# Fitting a minibinder to a DUF768 protein

A lone tryptophan, the only one in the target sequence, lay on a helix at the binding site of a DUF768 domain-containing protein from Pseudomonadota. The site mixed hydrophobic side chains with charged ones, and the starting design met it with a 72-residue, three-helix minibinder. Every binding label here came from a prediction about the interface, and the structures too were computed rather than measured.

Target sequence: MTQEDPEKKGRSLELILDAWDTALADGEDPEVIASVAIYAAVADMVDRYGEEAVADFCATLPDRVRNGEFTLRANEP

Starting binder: SLKISEEELLEMMARLAAGMVGLAAMANGYDLADPEIMRKVREILRSGEFQDRFSDFADHGREILERHAANS

The predicted pose of the binder on its target:
């Protein structure tokens, strides 16, 4: 059984959030932090997989956004 | 053709997901510079429901990226 995948995914998210907190403590603007994170991830993927593969992956993002997959559910009405 | 480790791919997917969540939260009026808001964000991202969504997102992205590269 490959049980390590869920722990690795959680660890990756935790590391990114720790970096986010550090940038905030240094006085960086949250909008810049978020924008840089997206840009860096996409650029890294393009470097490793090529523009066509990443474009096809990015084409799936609009539906995921509309479905609320990146919307925090802790907010109140 | 080069293979990317699962850890490297997960880091890329986590970085993208965090950035997109951050932008969406700010568009909805959350102040991510507020430590209380960031504590709540961290609790949500640790939740099983979010971990399942991120897992699906990352697995689907891997399938597209690797399958497309194999066809190219």

Each variant was built on, and compared with, the incumbent, meaning the best design up to that point. Replacements always refer to binder residues.

## 1. Leu10→Phe + Leu32→Val + Ile64→Leu

Leu10→Phe + Leu32→Val + Ile64→Leu was classified as affinity-reducing in the prediction. In the binder's first helix, Leu10 had rested against target Lys8 and Lys9, whereas phenylalanine reached only Lys9. The other replacements kept their partners. A poorer fit at position 10 was plausible but not isolated, and the starting design remained the incumbent.

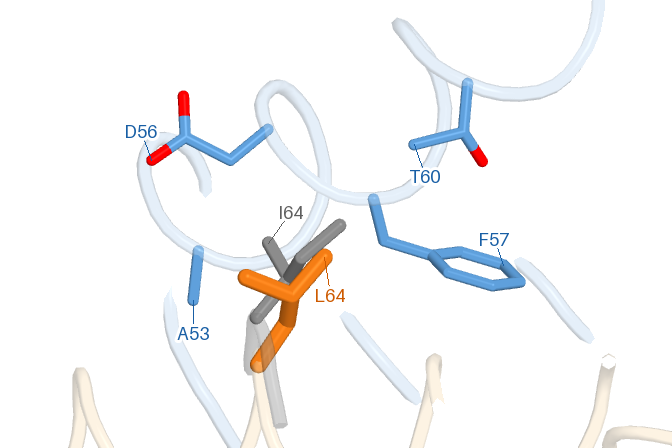
Ile64→Leu, with the old side chain in gray, the new one in orange, and target Ala53, Asp56, Phe57 and Thr60 in blue. The close-ups each come from a single predicted structure, whose polar contacts are dashed; only those that persist from model to model count as bonds in the text.

## 2. Glu11→Leu + Ile64→Val

The call for Glu11→Leu + Ile64→Val was that predicted binding stayed flat. Binder Glu11 had only grazed target Ser12, while leucine settled against Ser12 and Leu15. Binder Val64 still met target Asp56 and Phe57. Elsewhere, target Glu4 gained a salt bridge to binder Arg62 but also approached the like-charged binder Asp59. Neither replacement was kept.

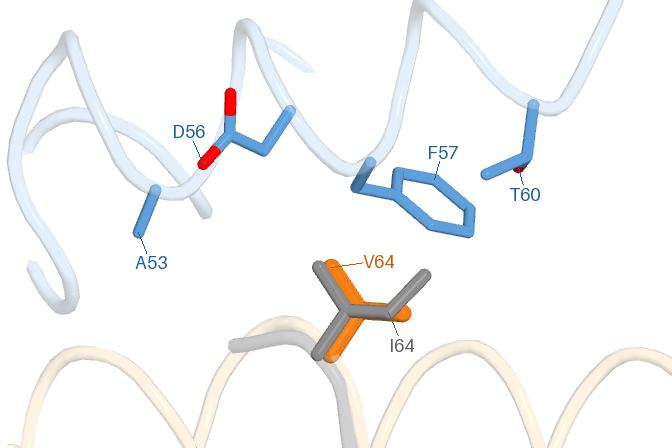
Ile64→Val beside target Ala53, Asp56, Phe57 and Thr60.

## 3. Ile4→Tyr + Met38→Tyr

Once Ile4→Tyr + Met38→Tyr was introduced, the design became a far weaker predicted binder and was dropped. Binder Ile4 had touched target Arg48 and Tyr49, and binder Met38 had covered target Trp20 and Leu24. The variant could not be placed reliably, so crowding by the rigid rings remained a conjecture.

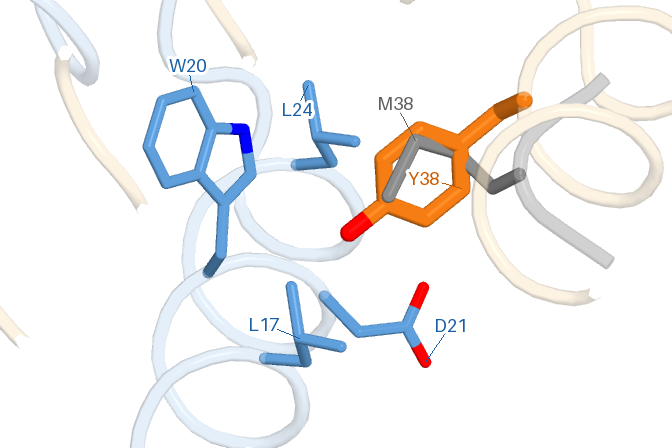
Met38→Tyr with target Leu17, Trp20, Asp21 and Leu24.

## 4. Leu32→Phe + Arg46→Lys + Ser55→Lys

For Leu32→Phe + Arg46→Lys + Ser55→Lys, the computed classification was affinity-reducing. Binder Phe32 added contact with target Trp20, and binder Lys55 stayed against target Lys9, but position 46 lost its salt bridge to target Glu14. That loss, or the pairing of two positive lysines, may have outweighed the extra packing. The incumbent stood.

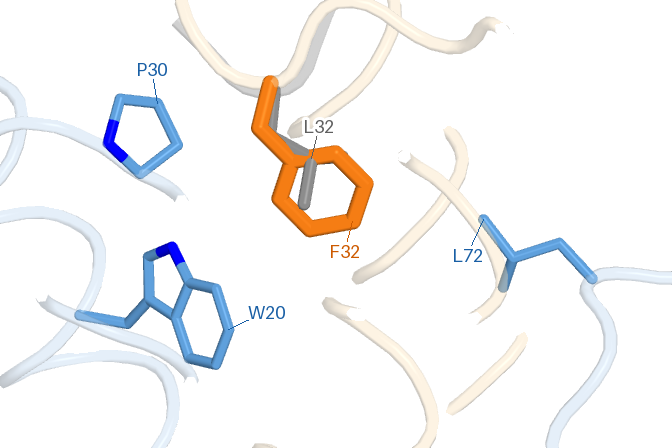
Leu32→Phe near target Trp20, Pro30 and Leu72.

## 5. Glu6→Arg + Leu45→Glu

For Glu6→Arg + Leu45→Glu, predicted binding was sharply down. Binder Glu6 had no steady partner, whereas binder Leu45, in the second helix, had leaned on target Leu17. Placing a charge against that hydrophobic side chain seemed the likelier cause, though no dependable arrangement of the complex emerged to support this. The variant was discarded.

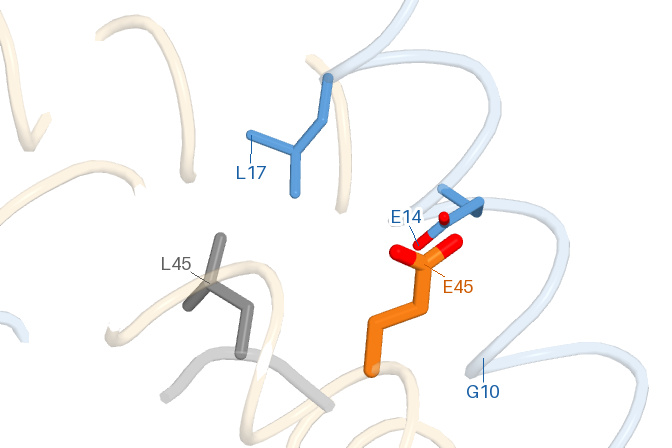
Leu45→Glu laid onto the incumbent's pose, with target Gly10, Glu14 and Leu17.

## 6. Tyr30→Glu + Asp56→Arg

With Tyr30→Glu + Asp56→Arg in place, the binder was predicted to be neither tighter nor weaker. Loop position 30 gave up a faint contact with target Ala74, and the charge reversal at binder position 56 removed a salt bridge to target Arg64. That bridge apparently contributed little, as is common when water competes for the charges. The incumbent was retained.

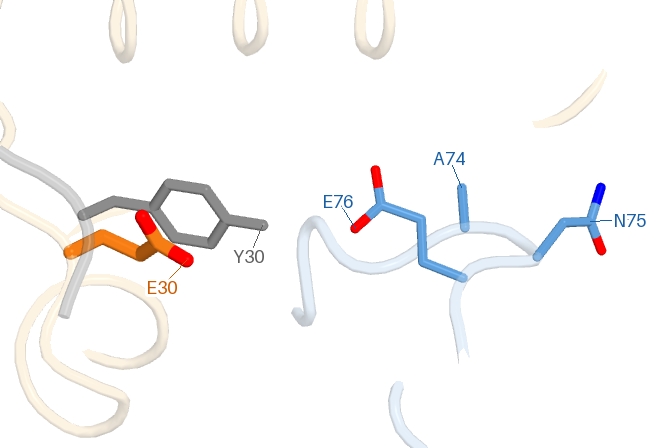
Tyr30→Glu alongside target Ala74, Asn75 and Glu76.

## 7. Glu11→Leu + Leu65→Phe

The prediction classed Glu11→Leu + Leu65→Phe as affinity-enhancing. Binder Leu11 reached target Leu15 and Ile16. In the third helix, binder Phe65 kept leucine's contacts with target Tyr49, Ala53, Val54 and Phe57 and extended to Met45. The ring probably filled this hydrophobic pocket more completely, since Glu11→Leu had brought no gain in variant 2, although neither replacement was tested alone. Both passed into the new incumbent.

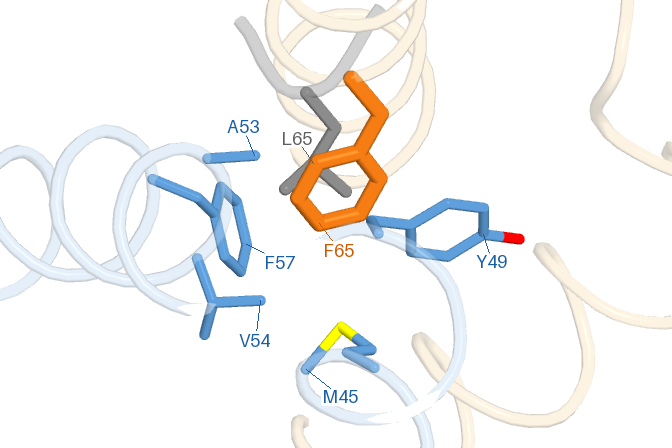
Leu65→Phe among target Met45, Tyr49, Ala53, Val54 and Phe57.

## 8. Ile4→Val + Leu10→Gly + Phe65→Tyr

The call on Ile4→Val + Leu10→Gly + Phe65→Tyr was a steep fall in modelled binding. Binder Val4 added contact with target Arg48, but glycine at position 10 surrendered the packing on target Lys8 and Lys9 and may have loosened the helix. Binder Tyr65 kept the same neighbours while bringing a hydroxyl into a largely nonpolar pocket, another possible cost. Nothing was carried forward.

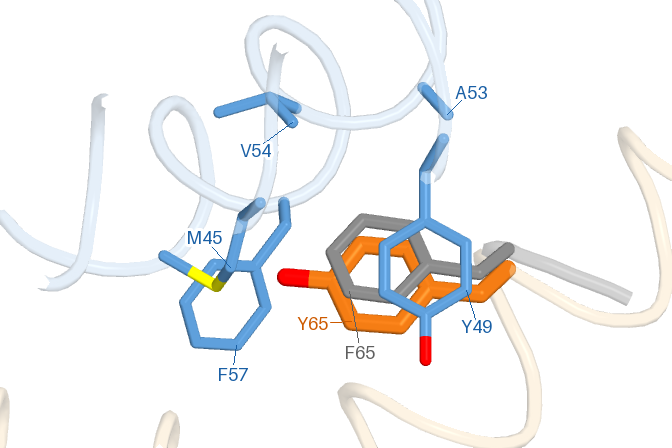
Phe65→Tyr among target Met45, Tyr49, Ala53, Val54 and Phe57.

## 9. Met20→Leu + Ser47→Thr

Once Met20→Leu + Ser47→Thr was introduced, the design was expected to bind about as tightly as before. Binder Leu20 preserved methionine's contacts with target Ile38 and Phe70 and added Leu61, suggesting that either hydrophobic side chain suited the spot. Loop position 47 had no steady partner before or after. The incumbent stayed.

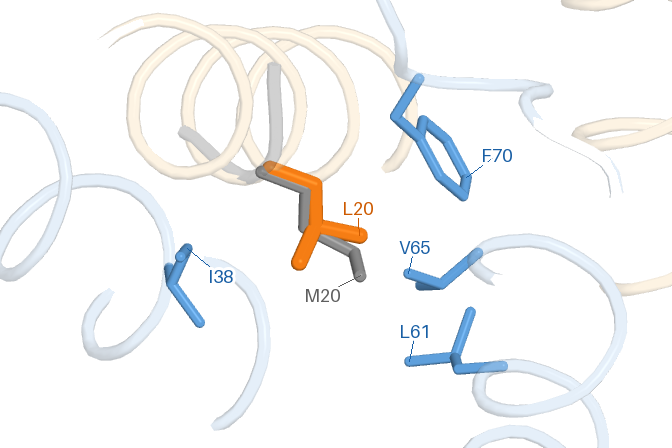
Met20→Leu facing target Ile38, Leu61, Val65 and Phe70.

## 10. Lys40→Glu + Gly61→Ile

Lys40→Glu + Gly61→Ile was predicted to be strongly affinity-reducing. Position 40 lost only faint contacts with the target's tail. Binder Ile61 pressed on target Phe57, which glycine had merely skimmed, while binder Met13 and Phe65 lost contact with that ring. The added bulk may have wedged the interface apart, and the variant was set aside.

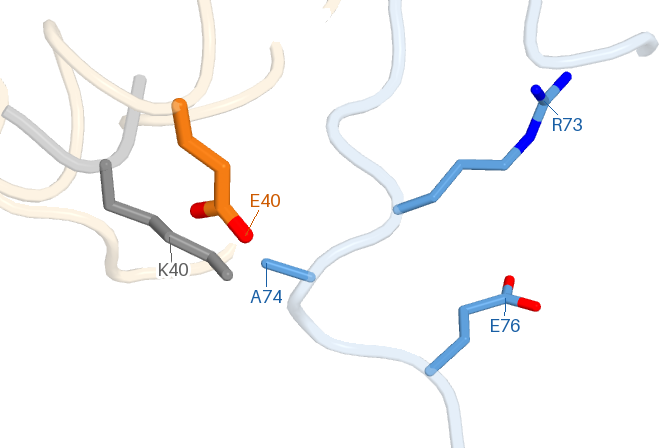
Lys40→Glu near target Arg73, Ala74 and Glu76.

## 11. Arg15→Met + Ala33→Glu

For Arg15→Met + Ala33→Glu, computed binding came out flat. Binder Met15 kept arginine's contacts with target Ile16, Ala37 and Ala41 and added Ala40, so arginine had probably served through its hydrocarbon stem. Binder Glu33 made fuller contact with target Pro30 than alanine had, but sat near the like-charged target Asp29. Neither was adopted.

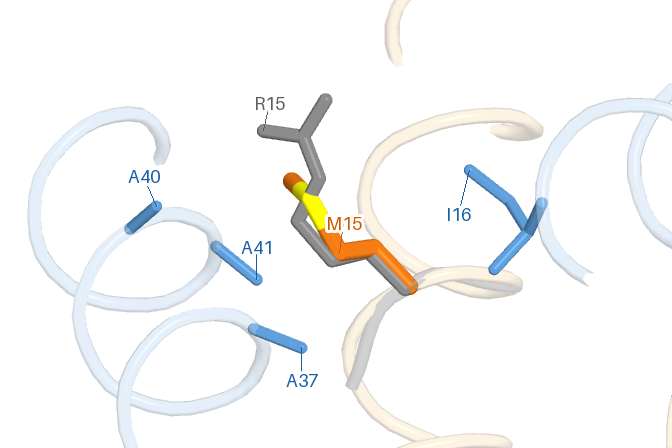
Arg15→Met with target Ile16, Ala37, Ala40 and Ala41.

## 12. Leu45→Met + Phe57→Trp

After Leu45→Met + Phe57→Trp, the modelled binder was neither tighter nor weaker. Binder Met45 maintained the hydrophobic contact with target Leu17. Binder Trp57 kept phenylalanine's partners and formed a hydrogen bond to target Thr60, but binder His60 lost its own to target Arg64, and packing on target Met45 thinned. These effects may have cancelled, and the incumbent remained.

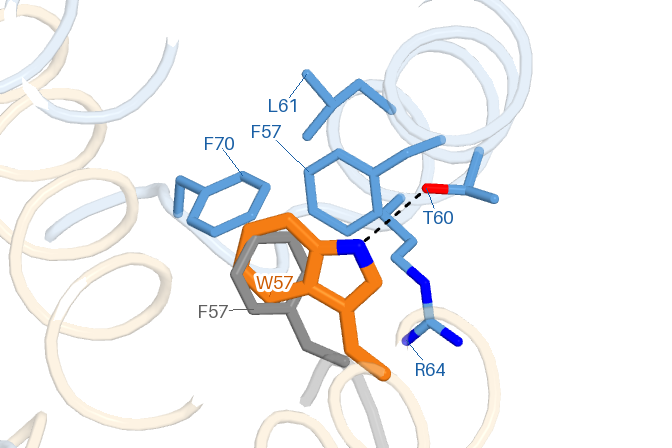
Binder Phe57→Trp beside target Phe57, Thr60, Leu61, Arg64 and Phe70.

## 13. Leu10→Glu + His60→Phe + His68→Tyr

The predicted classification of Leu10→Glu + His60→Phe + His68→Tyr was affinity-reducing. Position 10 again lost target Lys8. Binder Phe60 lay against target Phe57, Thr60 and Arg64 but could not reproduce histidine's hydrogen bond to Arg64, whereas binder Tyr68 preserved the bond to target Asp56. Either loss could have mattered, and the variant was not kept.

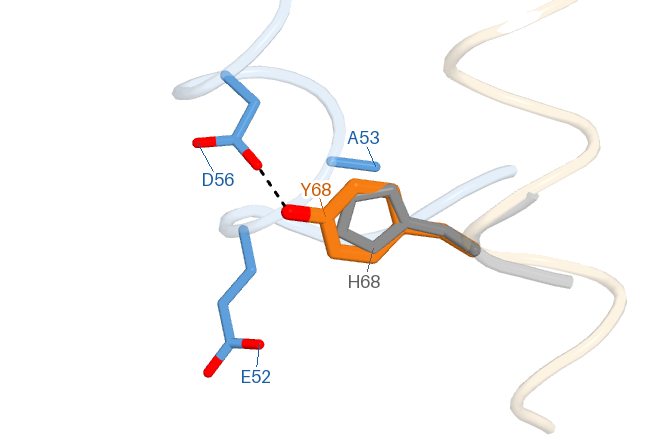
His68→Tyr next to target Glu52, Ala53 and Asp56.

## 14. Leu16→Val + Val21→Phe

The call for Leu16→Val + Val21→Phe was that expected binding went down. Binder Leu16 had nestled against target Ile38 and Phe57, which the shorter valine scarcely reached. Binder Phe21 kept target Phe70 and Leu72 and added Thr71. A gap at position 16 offered a reasonable explanation. The incumbent held.

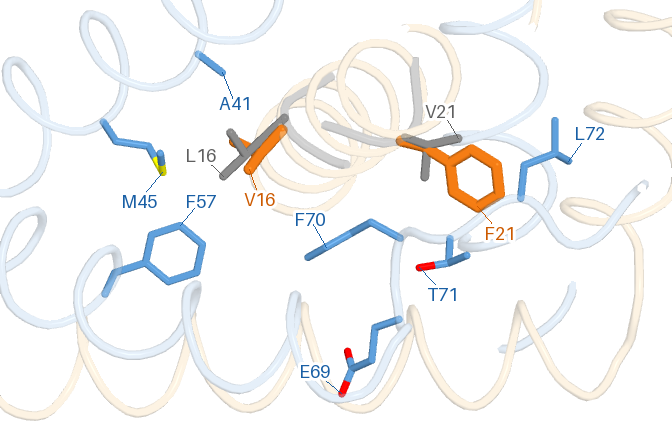
Leu16→Val + Val21→Phe with target Ala41, Met45, Phe57 and Glu69 through Leu72.

## 15. Leu11→Thr + Val21→Phe

Once Leu11→Thr + Val21→Phe was introduced, predicted binding became neither tighter nor weaker. Binder Thr11 gave up leucine's packing on target Leu15 and Ile16, while binder Phe21 again spanned target Phe70 through Leu72. The ring's apparent tolerance here pointed toward Leu16→Val as the liability in variant 14. The incumbent was unchanged.

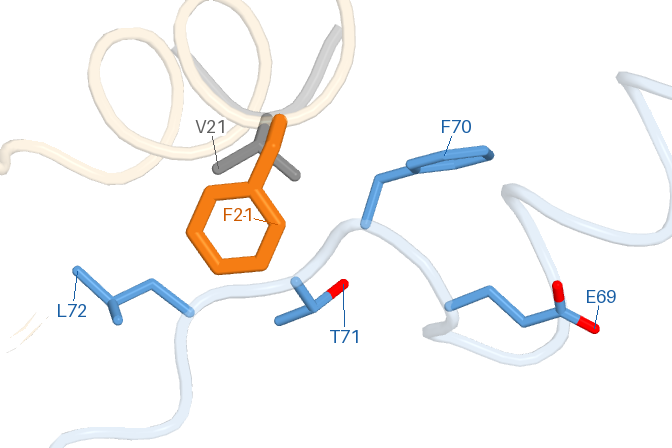
Val21→Phe along target Glu69, Phe70, Thr71 and Leu72.

## 16. Leu23→Thr + Leu45→Val

Leu23→Thr + Leu45→Val was computed to be affinity-enhancing. Binder Thr23 only brushed target Ala34 and Ile38, where leucine had sat firmly. Binder Val45 kept target Leu17 and gained Leu13, and binder Leu32 reached target Trp20. Smaller side chains may have let the helices settle differently, but the contacts did not show which replacement was responsible. This variant became the incumbent.

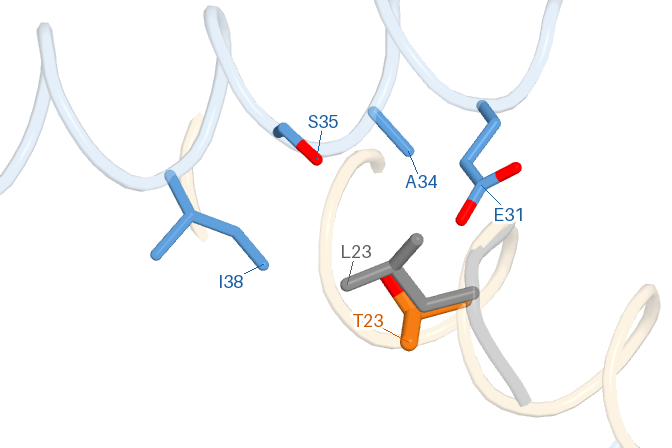
Leu23→Thr opposite target Glu31, Ala34, Ser35 and Ile38.

## 17. Ile4→Val + Ala18→Leu + Ile44→Val

For Ile4→Val + Ala18→Leu + Ile44→Val, predicted binding was up. Binder Ala18 had touched target Trp20, while leucine instead spread across target Leu13, Ile16 and Leu17. Binder Val4 added target Arg48, and binder Val44 stayed on target Leu72. Fuller hydrophobic coverage from position 18 was a plausible cause, though not an isolated one. All three replacements were kept.

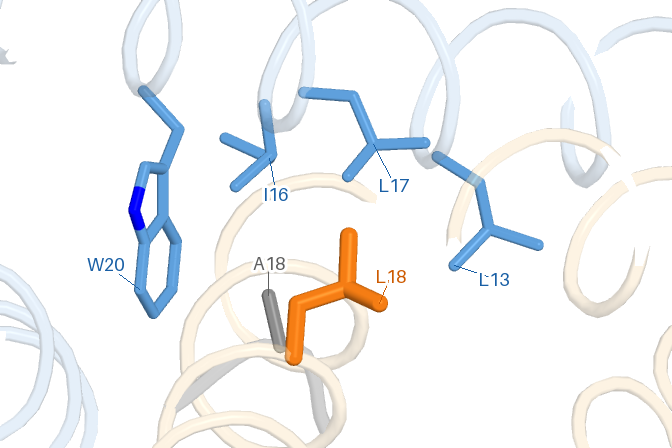
Ala18→Leu amid target Leu13, Ile16, Leu17 and Trp20.

## What this target wanted from a binder

Variant 17 was the best design overall and was predicted to bind far better than the start. It carried Ile4→Val + Glu11→Leu + Ala18→Leu + Leu23→Thr + Ile44→Val + Leu45→Val + Leu65→Phe.

Final binder: SLKVSEEELLLMMARLALGMVGTAAMANGYDLADPEIMRKVREVVRSGEFQDRFSDFADHGREIFERHAANS

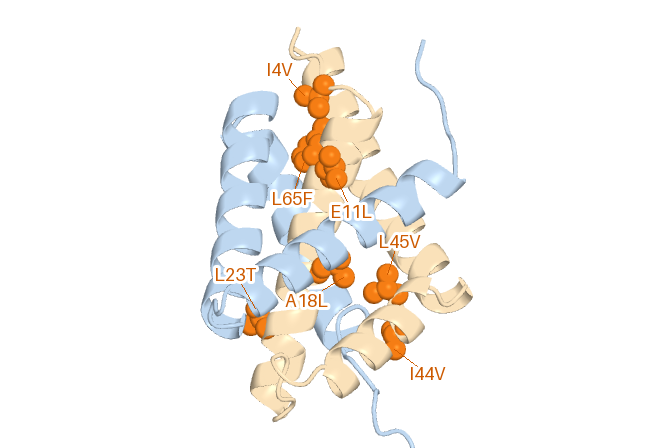
The final complex, with the target in pale blue, the binder in pale orange, and side chains that differ from the start as orange spheres.

Because replacements always came in groups, preferences at single positions remained inferences. The predictions favored hydrophobic side chains sized to their surroundings. Around target Met45 and Phe57, that meant binder Met13, Leu16 and Phe65, with tiny Gly61 leaving room. Along the target helix bearing Leu13, Leu17 and Trp20, it meant binder Leu18, Met38 and Val45, with binder Leu10 against the nearby target lysines. Near target Phe70, binder position 20 accepted methionine or leucine, and binder position 57 phenylalanine or tryptophan.

The favored design also retained salt bridges from binder Arg42 and Arg46 to the target's acidic patch of Glu14, Asp18 and Asp21, and from binder Glu8 to target Arg48, along with the hydrogen bond from binder His60 to target Arg64. Binder Glu8, Met13 and Arg42 were never varied, so their roles rested on contacts alone.

The predictions argued against replacing binder Leu10 or Arg46, shortening position 16, charging position 45, enlarging position 61, or placing tyrosine at binder positions 4, 38 or 65. Added contact often brought no predicted gain, so a larger side chain had to be judged by what happened to its neighbours as well as by what it touched.